# Designing a minibinder against an XRE family transcriptional regulator

Our target was an XRE family transcriptional regulator from Gammaproteobacteria.

Target sequence: MTNETFASVWDAIENTSEEAENMKIRSELMMVLKERITNNNLSQAQAAKLFGVTQPRISDLMRGKINLFGLDALINMVSAAGLHVEMRIEEAKTLKIPQATYPDEALHL

Starting binder: PLTIRIRRLRKKGSSKVEYELTVREGDRTKKYRLKSKSDLRQAIFLVVGHNGDIPVILEDVEEIPQ

Computed backbone of the complex, before any changes:
């Protein structure tokens, strides 16, 4: 029996940290796609055309069937919807790893 | 605030696992019986949305056959 607070519910229910991380990312991408549909009042037919998928696929998305959506499909749908994905990958907090020389992270905002 | 309790329900000698999901928000409490991890993932996604930090009580329950 375990009684503890988790930073994400996915950490609580997934067997490995790898699966939990995967589910966190899928969840965020699926939420973005659902919000695109609702905020723009798209029909499922319109969303299917915009995302480059079938209408049954849109129905699965709206019902939250996360097991049916891999990261490759979600990234393709997000890109087709006119959204750009930026990724930030950071070291685990328990370890600092020296980098050789200046990496190309100097994009200024 | 939203809180979540998840009980993994396992019969002794069985590979079958079911789940009880309890969702509390203020004075409202909803319970769901979910027959697979796929159903649990779906329910969690629909309930949690963008919520990052949610108090979760996770419990393993083994039922003893009669």
């Amino acid at each position: 029996m375990t009684n503890e607070t988790f930073a994400s519910v996915w950490d609580a229910i997934e067997n490995t940290s790898e699966e939990a991380e995967n589910m966190k990312i899928r969840s965020e991408l699926m939420m973005v796609l659902k919000e695109r549909i609702t905020n723009n009042n798209l029909s499922q037919a319109q969303a299917a055309k915009l995302f480059g998928v079938t209408q049954p696929r849109i129905s699965d998305l709206m019902r939250g069937k996360i097991n049916l959506f891999g990261l490759d499909a979600l990234i393709n749908m997000v890109s087709a919807a006119g959204l750009h994905v930026e990724m930030r990958i950071e070291e685990a907090k328990t370890l600092k790893i020296p980098q050789a020389t200046y990496p190309d992270e100097a994009l200024h905002l | 605030p939203l809180t979540i309790r998840i009980r993994r329900l396992r019969k002794k000698g069985s590979s079958k696992v079911e789940y009880e999901l309890t969702v509390r928000e203020g004075d409202r409490t909803k319970k769901y019986r979910l027959k697979s991890k796929s159903d649990l993932r779906q329910a969690i996604f629909l309930v949690v949305g963008h919520n990052g930090d949610i108090p979760v009580i996770l419990e393993d329950v083994e039922e003893i056959p009669q």

Every structure and binding outcome here was predicted by computer, not measured.

## D60P

We begin in a binder loop, where Asp60 only grazed the target's Met1. In the D60P mutant, the predicted bond with the target was far stronger than in the starting design, so this became our baseline.

Pro60 rested against the target's Met1 and Thr2, while the binder's Ile54 gained a backbone hydrogen bond with Ala7 and packing against Val9. Proline restricts the backbone, which may have steadied this stretch along the target's N-terminus.

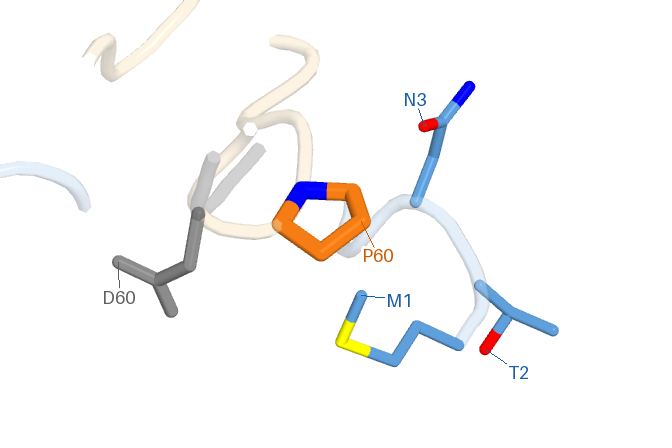
D60P beside target Met1, Thr2 and Asn3, with the old side chain gray, the new one orange and target residues blue. Dashes in these pictures mark polar contacts in a single prediction; some don't hold up in repeat predictions, and the text doesn't count them.

## L58W

Leu58, in the binder's fourth strand, lay against the target's Phe6 and shared a backbone hydrogen bond with Glu4. The L58W mutant's predicted engagement with the target faded sharply.

Tryptophan lost both contacts and met the target's Ile13 instead. Its large ring probably could not fit without disrupting the strand pairing.

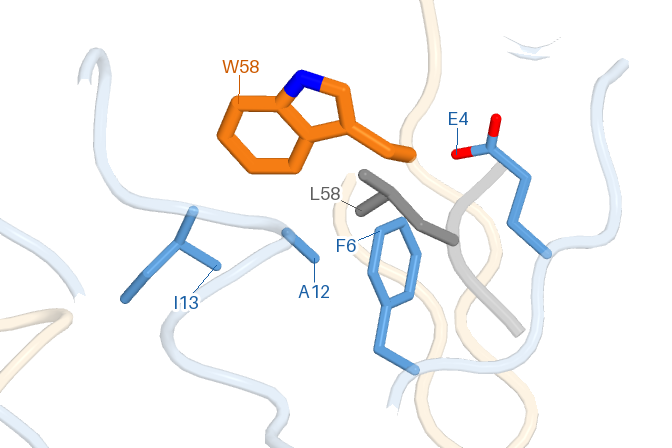
L58W with target Glu4, Phe6, Ala12 and Ile13.

## K37T

On the binder's helix, Lys37 formed a salt bridge with the target's Glu14, hydrogen-bonded to the Ile13 backbone and leaned on both residues. For K37T, the computed result was a loss in binding relative to the baseline.

Threonine made no lasting contact, presumably lacking both the reach and the positive charge.

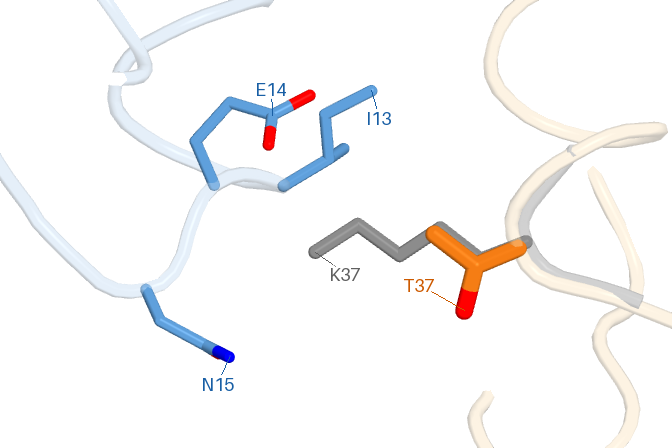
K37T with target Ile13, Glu14 and Asn15.

## E59Q

The binder's Glu59, in a loop, just brushed the target's Asn3. Computationally, the E59Q mutant bound comparably to the baseline, which we kept.

Glutamine brushed Asn3 too, suggesting that the negative charge contributed little.

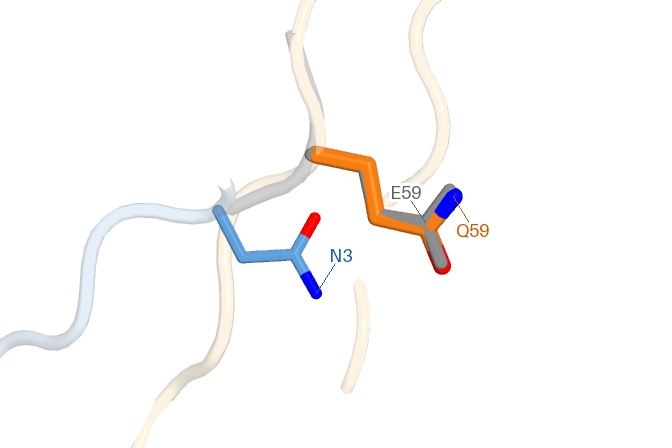
E59Q beside target Asn3.

## D53R

Another binder loop residue, Asp53, lightly touched the target's Ala7 and Ser8. With D53R, modelled binding appeared diminished.

Arginine only skimmed Ala7, and the binder's Ile54 came away from the target's Val9. The longer, oppositely charged side chain may have unsettled the loop, though these contacts say little.

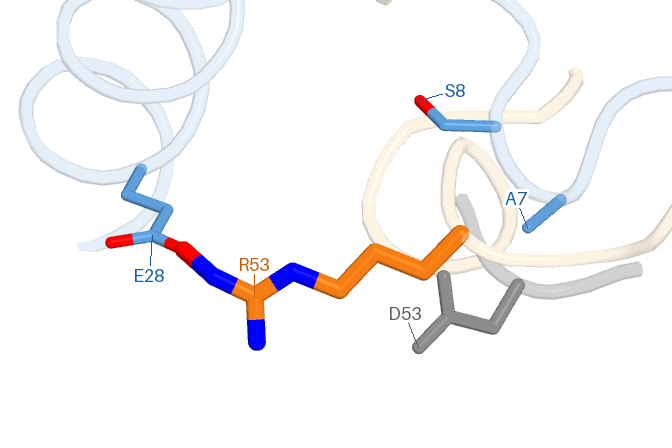
D53R with target Ala7, Ser8 and Glu28.

## R41Y

Back on the helix, the binder's Arg41 lay against the target's Trp10 and Met23, formed a salt bridge with Glu14 and hydrogen-bonded to Asn67. In the R41Y mutant, the predicted bond was far weaker than in the baseline.

Tyrosine touched all those residues plus Ile13, and hydrogen-bonded to Glu14. But the salt bridge and the Asn67 hydrogen bond were gone, and nearby packing loosened. Extra contact apparently could not replace arginine's charge and hydrogen bonding.

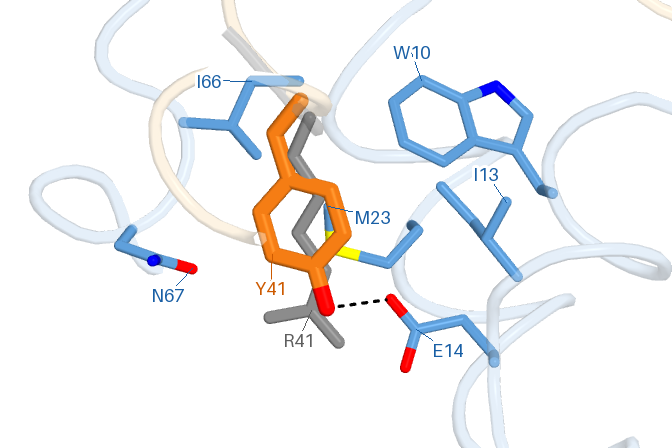
R41Y among target Trp10, Ile13, Glu14, Met23, Ile66 and Asn67.

## L46W

Further along the binder's helix, Leu46 sat against the target's Arg63 and Gly64. The L46W mutant's engagement with the target was predicted to fade.

Tryptophan stayed on Arg63 and hydrogen-bonded to its backbone but left Gly64, while the binder's Phe45 slipped off the target's Trp10. The ring may have been too bulky here.

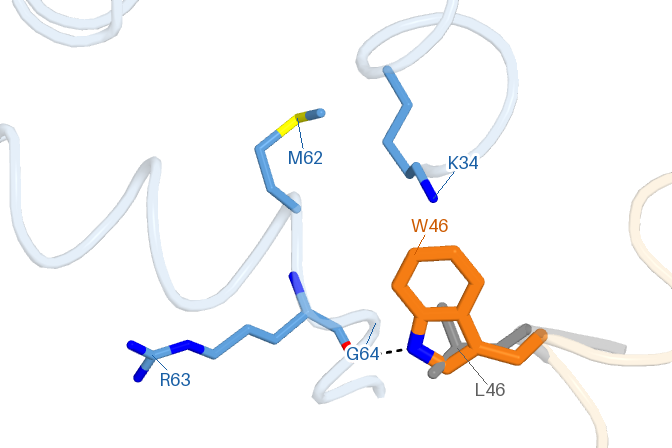
L46W with target Lys34, Met62, Arg63 and Gly64.

## G49Y

In the loop after the helix, the binder's Gly49 scarcely met the target's Ser27 and Met31. When binding was computed for G49Y, it fell short of the baseline.

Tyrosine reached the target's Met31 and Lys34, but the binder's His50 lost its contacts with Met31 and Glu35, and its Arg41 came near the target's like-charged Arg26. Making room for the ring probably rearranged the interface unfavorably.

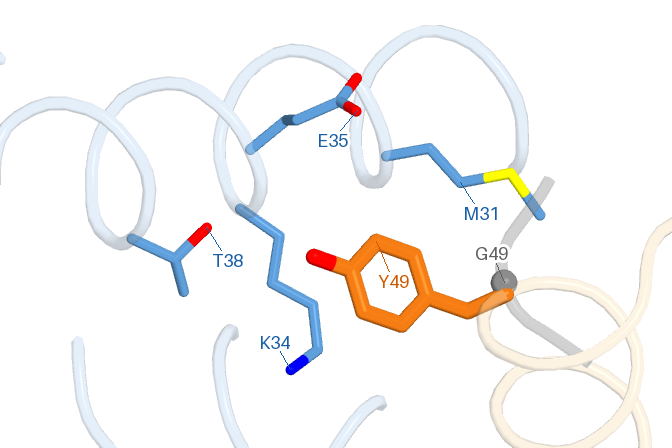
G49Y with target Met31, Lys34, Glu35 and Thr38.

## V56T and E59N

Now consider a pair of swaps. The binder's strand residue Val56 shared a backbone hydrogen bond with the target's Phe6 and nestled against Val9 and Ala12, while its Glu59 grazed Asn3. Computationally, the mutant carrying V56T and E59N bound much less favorably than the baseline.

The binder shifted position, neither new residue held a contact, and packing against the target's Val9, Trp10 and Met31 was reduced. This mutant alone could not tell us which swap was responsible.

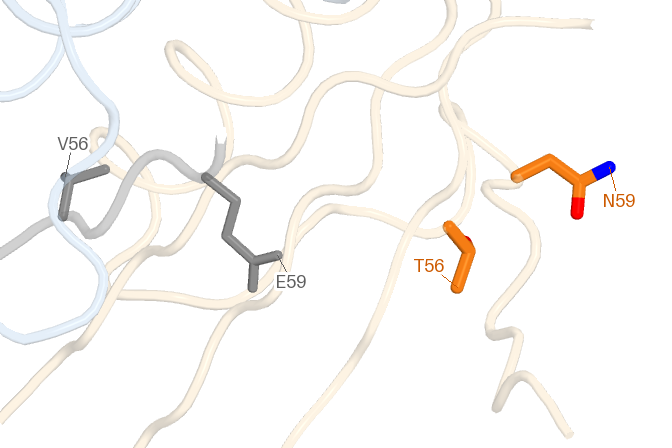
V56T and E59N, with the old binder laid onto the new pose and no target residue close enough to draw.

## P55M and P60I

These swaps replaced binder loop prolines: Pro55, which lightly touched the target's Phe6, and Pro60, which rested on Met1 and Thr2. With P55M and P60I together, predicted binding appeared greatly diminished.

Met55 found no stable partner, Ile60 moved to the target's Phe6 and Ala12, and the binder's Gly52 lost its backbone hydrogen bond with Val9. A more flexible segment may have slipped out of alignment, though we cannot blame either swap individually.

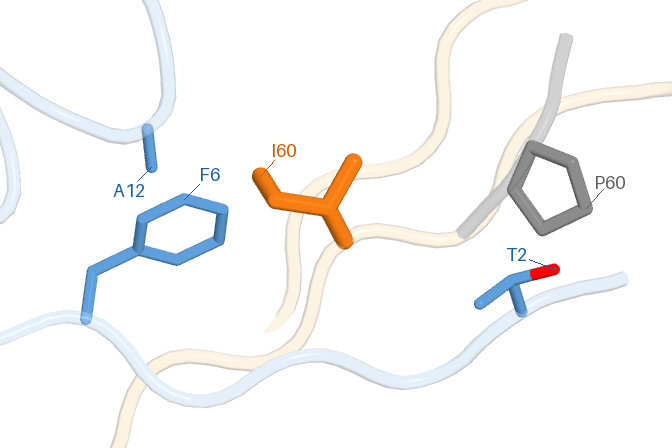
P60I with target Thr2, Phe6 and Ala12, the old binder laid onto the new pose.

## I57L

The binder's Ile57, in the fourth strand, leaned on the target's Asn3. In the I57L mutant, the modelled bond was weaker than in the baseline.

Leucine kept that contact, although binder packing on the target's Val9 and Trp10 thinned. Isoleucine's branching near the backbone favors strands, which might explain the difference.

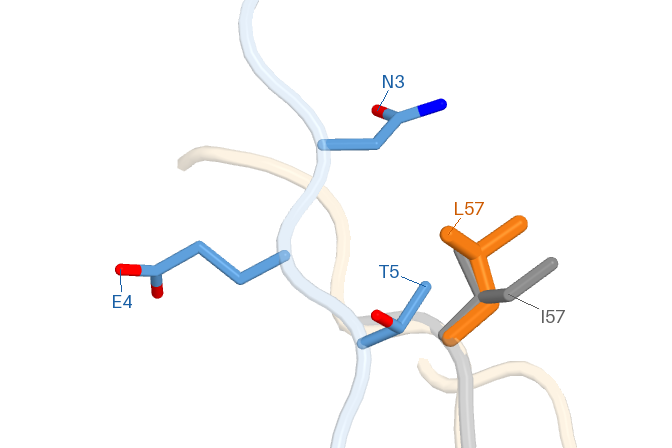
I57L with target Asn3, Glu4 and Thr5.

## S38N

On the binder's helix, Ser38 hydrogen-bonded to the target's Asn67. The S38N mutant's predicted engagement remained about steady, and the baseline stood.

Asn38 simply lay against Asn67, and the binder's Arg41 lost its hydrogen bond there too. Those bonds seemed dispensable, pointing to the salt bridge as the likelier loss in R41Y.

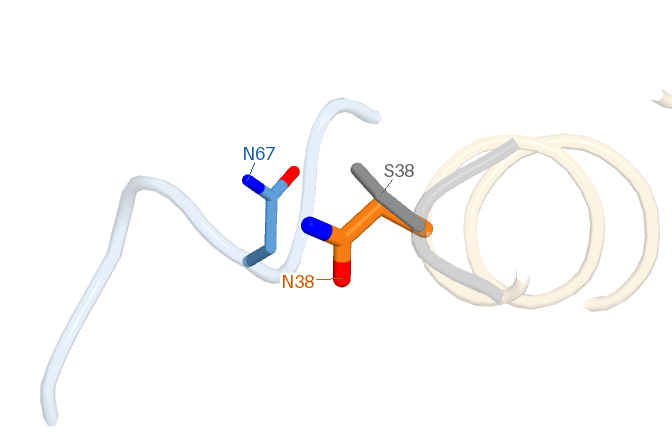
S38N beside target Asn67.

## I44H

The binder's helical Ile44 pressed against the target's Val9 and Trp10. For I44H, the computed result was a loss in binding against the baseline.

Histidine retained both partners and some contacts formed elsewhere, but the binder's Lys37 lost its salt bridge with the target's Glu14. A polar ring probably suited this greasy patch poorly.

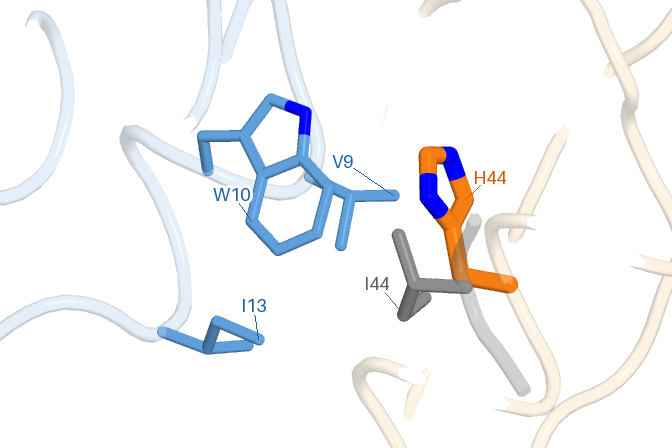
I44H with target Val9, Trp10 and Ile13.

## V56T and E59A

We return to the binder's Val56, paired with the target's Phe6 backbone and touching Val9 and Ala12, and to its Glu59, grazing Asn3. Computationally, the mutant carrying V56T and E59A bound more favorably than the baseline, and replaced it.

Threonine, shaped much like valine, preserved those contacts, and alanine still grazed Asn3. The binder's Ile4 picked up the target's Val9 as Ile54 let go, and its Ile44 reached Ile13. Since both paired mutants carried Thr56, their contrast implicated position 59, with alanine favored over asparagine. Neither swap was tried alone, so they share the credit.

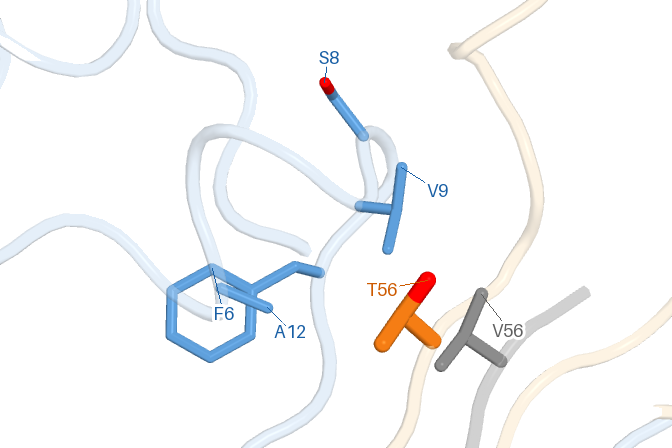
V56T with target Phe6, Ser8, Val9 and Ala12.

## H50G

The binder's loop residue His50 hydrogen-bonded to the target's Glu28 and Glu35 and lay against Met31 and Glu35. With H50G, predicted binding appeared enhanced, and we carried this swap forward too.

Glycine only skimmed the target's Ser27, Glu28 and Met31, and the binder's Phe45 left Trp10. The contacts do not explain the gain; perhaps glycine eased strain in the loop.

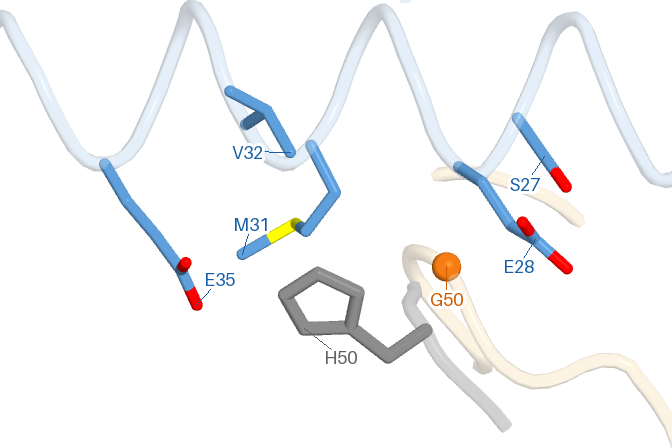
H50G with target Ser27, Glu28, Met31, Val32 and Glu35.

## L46S

On the binder's helix, Leu46 still sat against the target's Arg63 and Gly64. In the L46S mutant, the predicted bond was about as strong as in the baseline, which we retained.

Serine made no persistent contact. Leucine's packing therefore seemed optional, consistent with bulk having been tryptophan's problem.

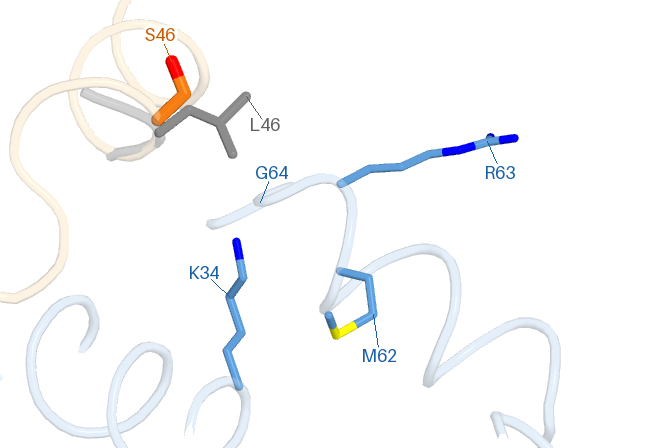
L46S with target Lys34, Met62, Arg63 and Gly64.

## What this target wants from a binder

The best design combined D60P, V56T, E59A and H50G. It had a confidently modelled interface and was predicted to bind far better than the start.

Final binder: PLTIRIRRLRKKGSSKVEYELTVREGDRTKKYRLKSKSDLRQAIFLVVGGNGDIPTILAPVEEIPQ

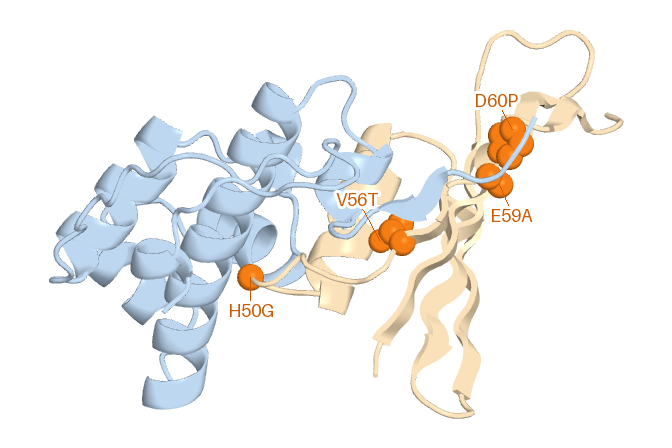
The final complex, target pale blue and binder pale orange, with side chains that differ from the start as orange spheres.

On the binder's helix, the predictions favored long, positive side chains at 37 and 41, facing the target's Glu14, and an aliphatic one at 44, against Val9, Trp10 and Ile13. The binder's Phe45, never swapped, covered the target's Met30, Met31 and Lys34. Positions 38 and 46 tolerated asparagine and serine, respectively.

The predictions also favored backbone pairing with the target's N-terminal stretch through binder positions 52, 54, 56 and 58. That segment did best with isoleucine at 57, leucine at 58, proline at 60, and Thr56 together with Ala59, while the preceding loop preferred glycine at 49 and 50.

They disfavored large aromatics at binder positions 41, 46, 49 and 58, histidine at 44, arginine at 53, Asn59 alongside Thr56, and replacing Pro55 and Pro60 together. Added contacts mattered less, it seemed, than keeping the salt bridges and the strand pairing intact.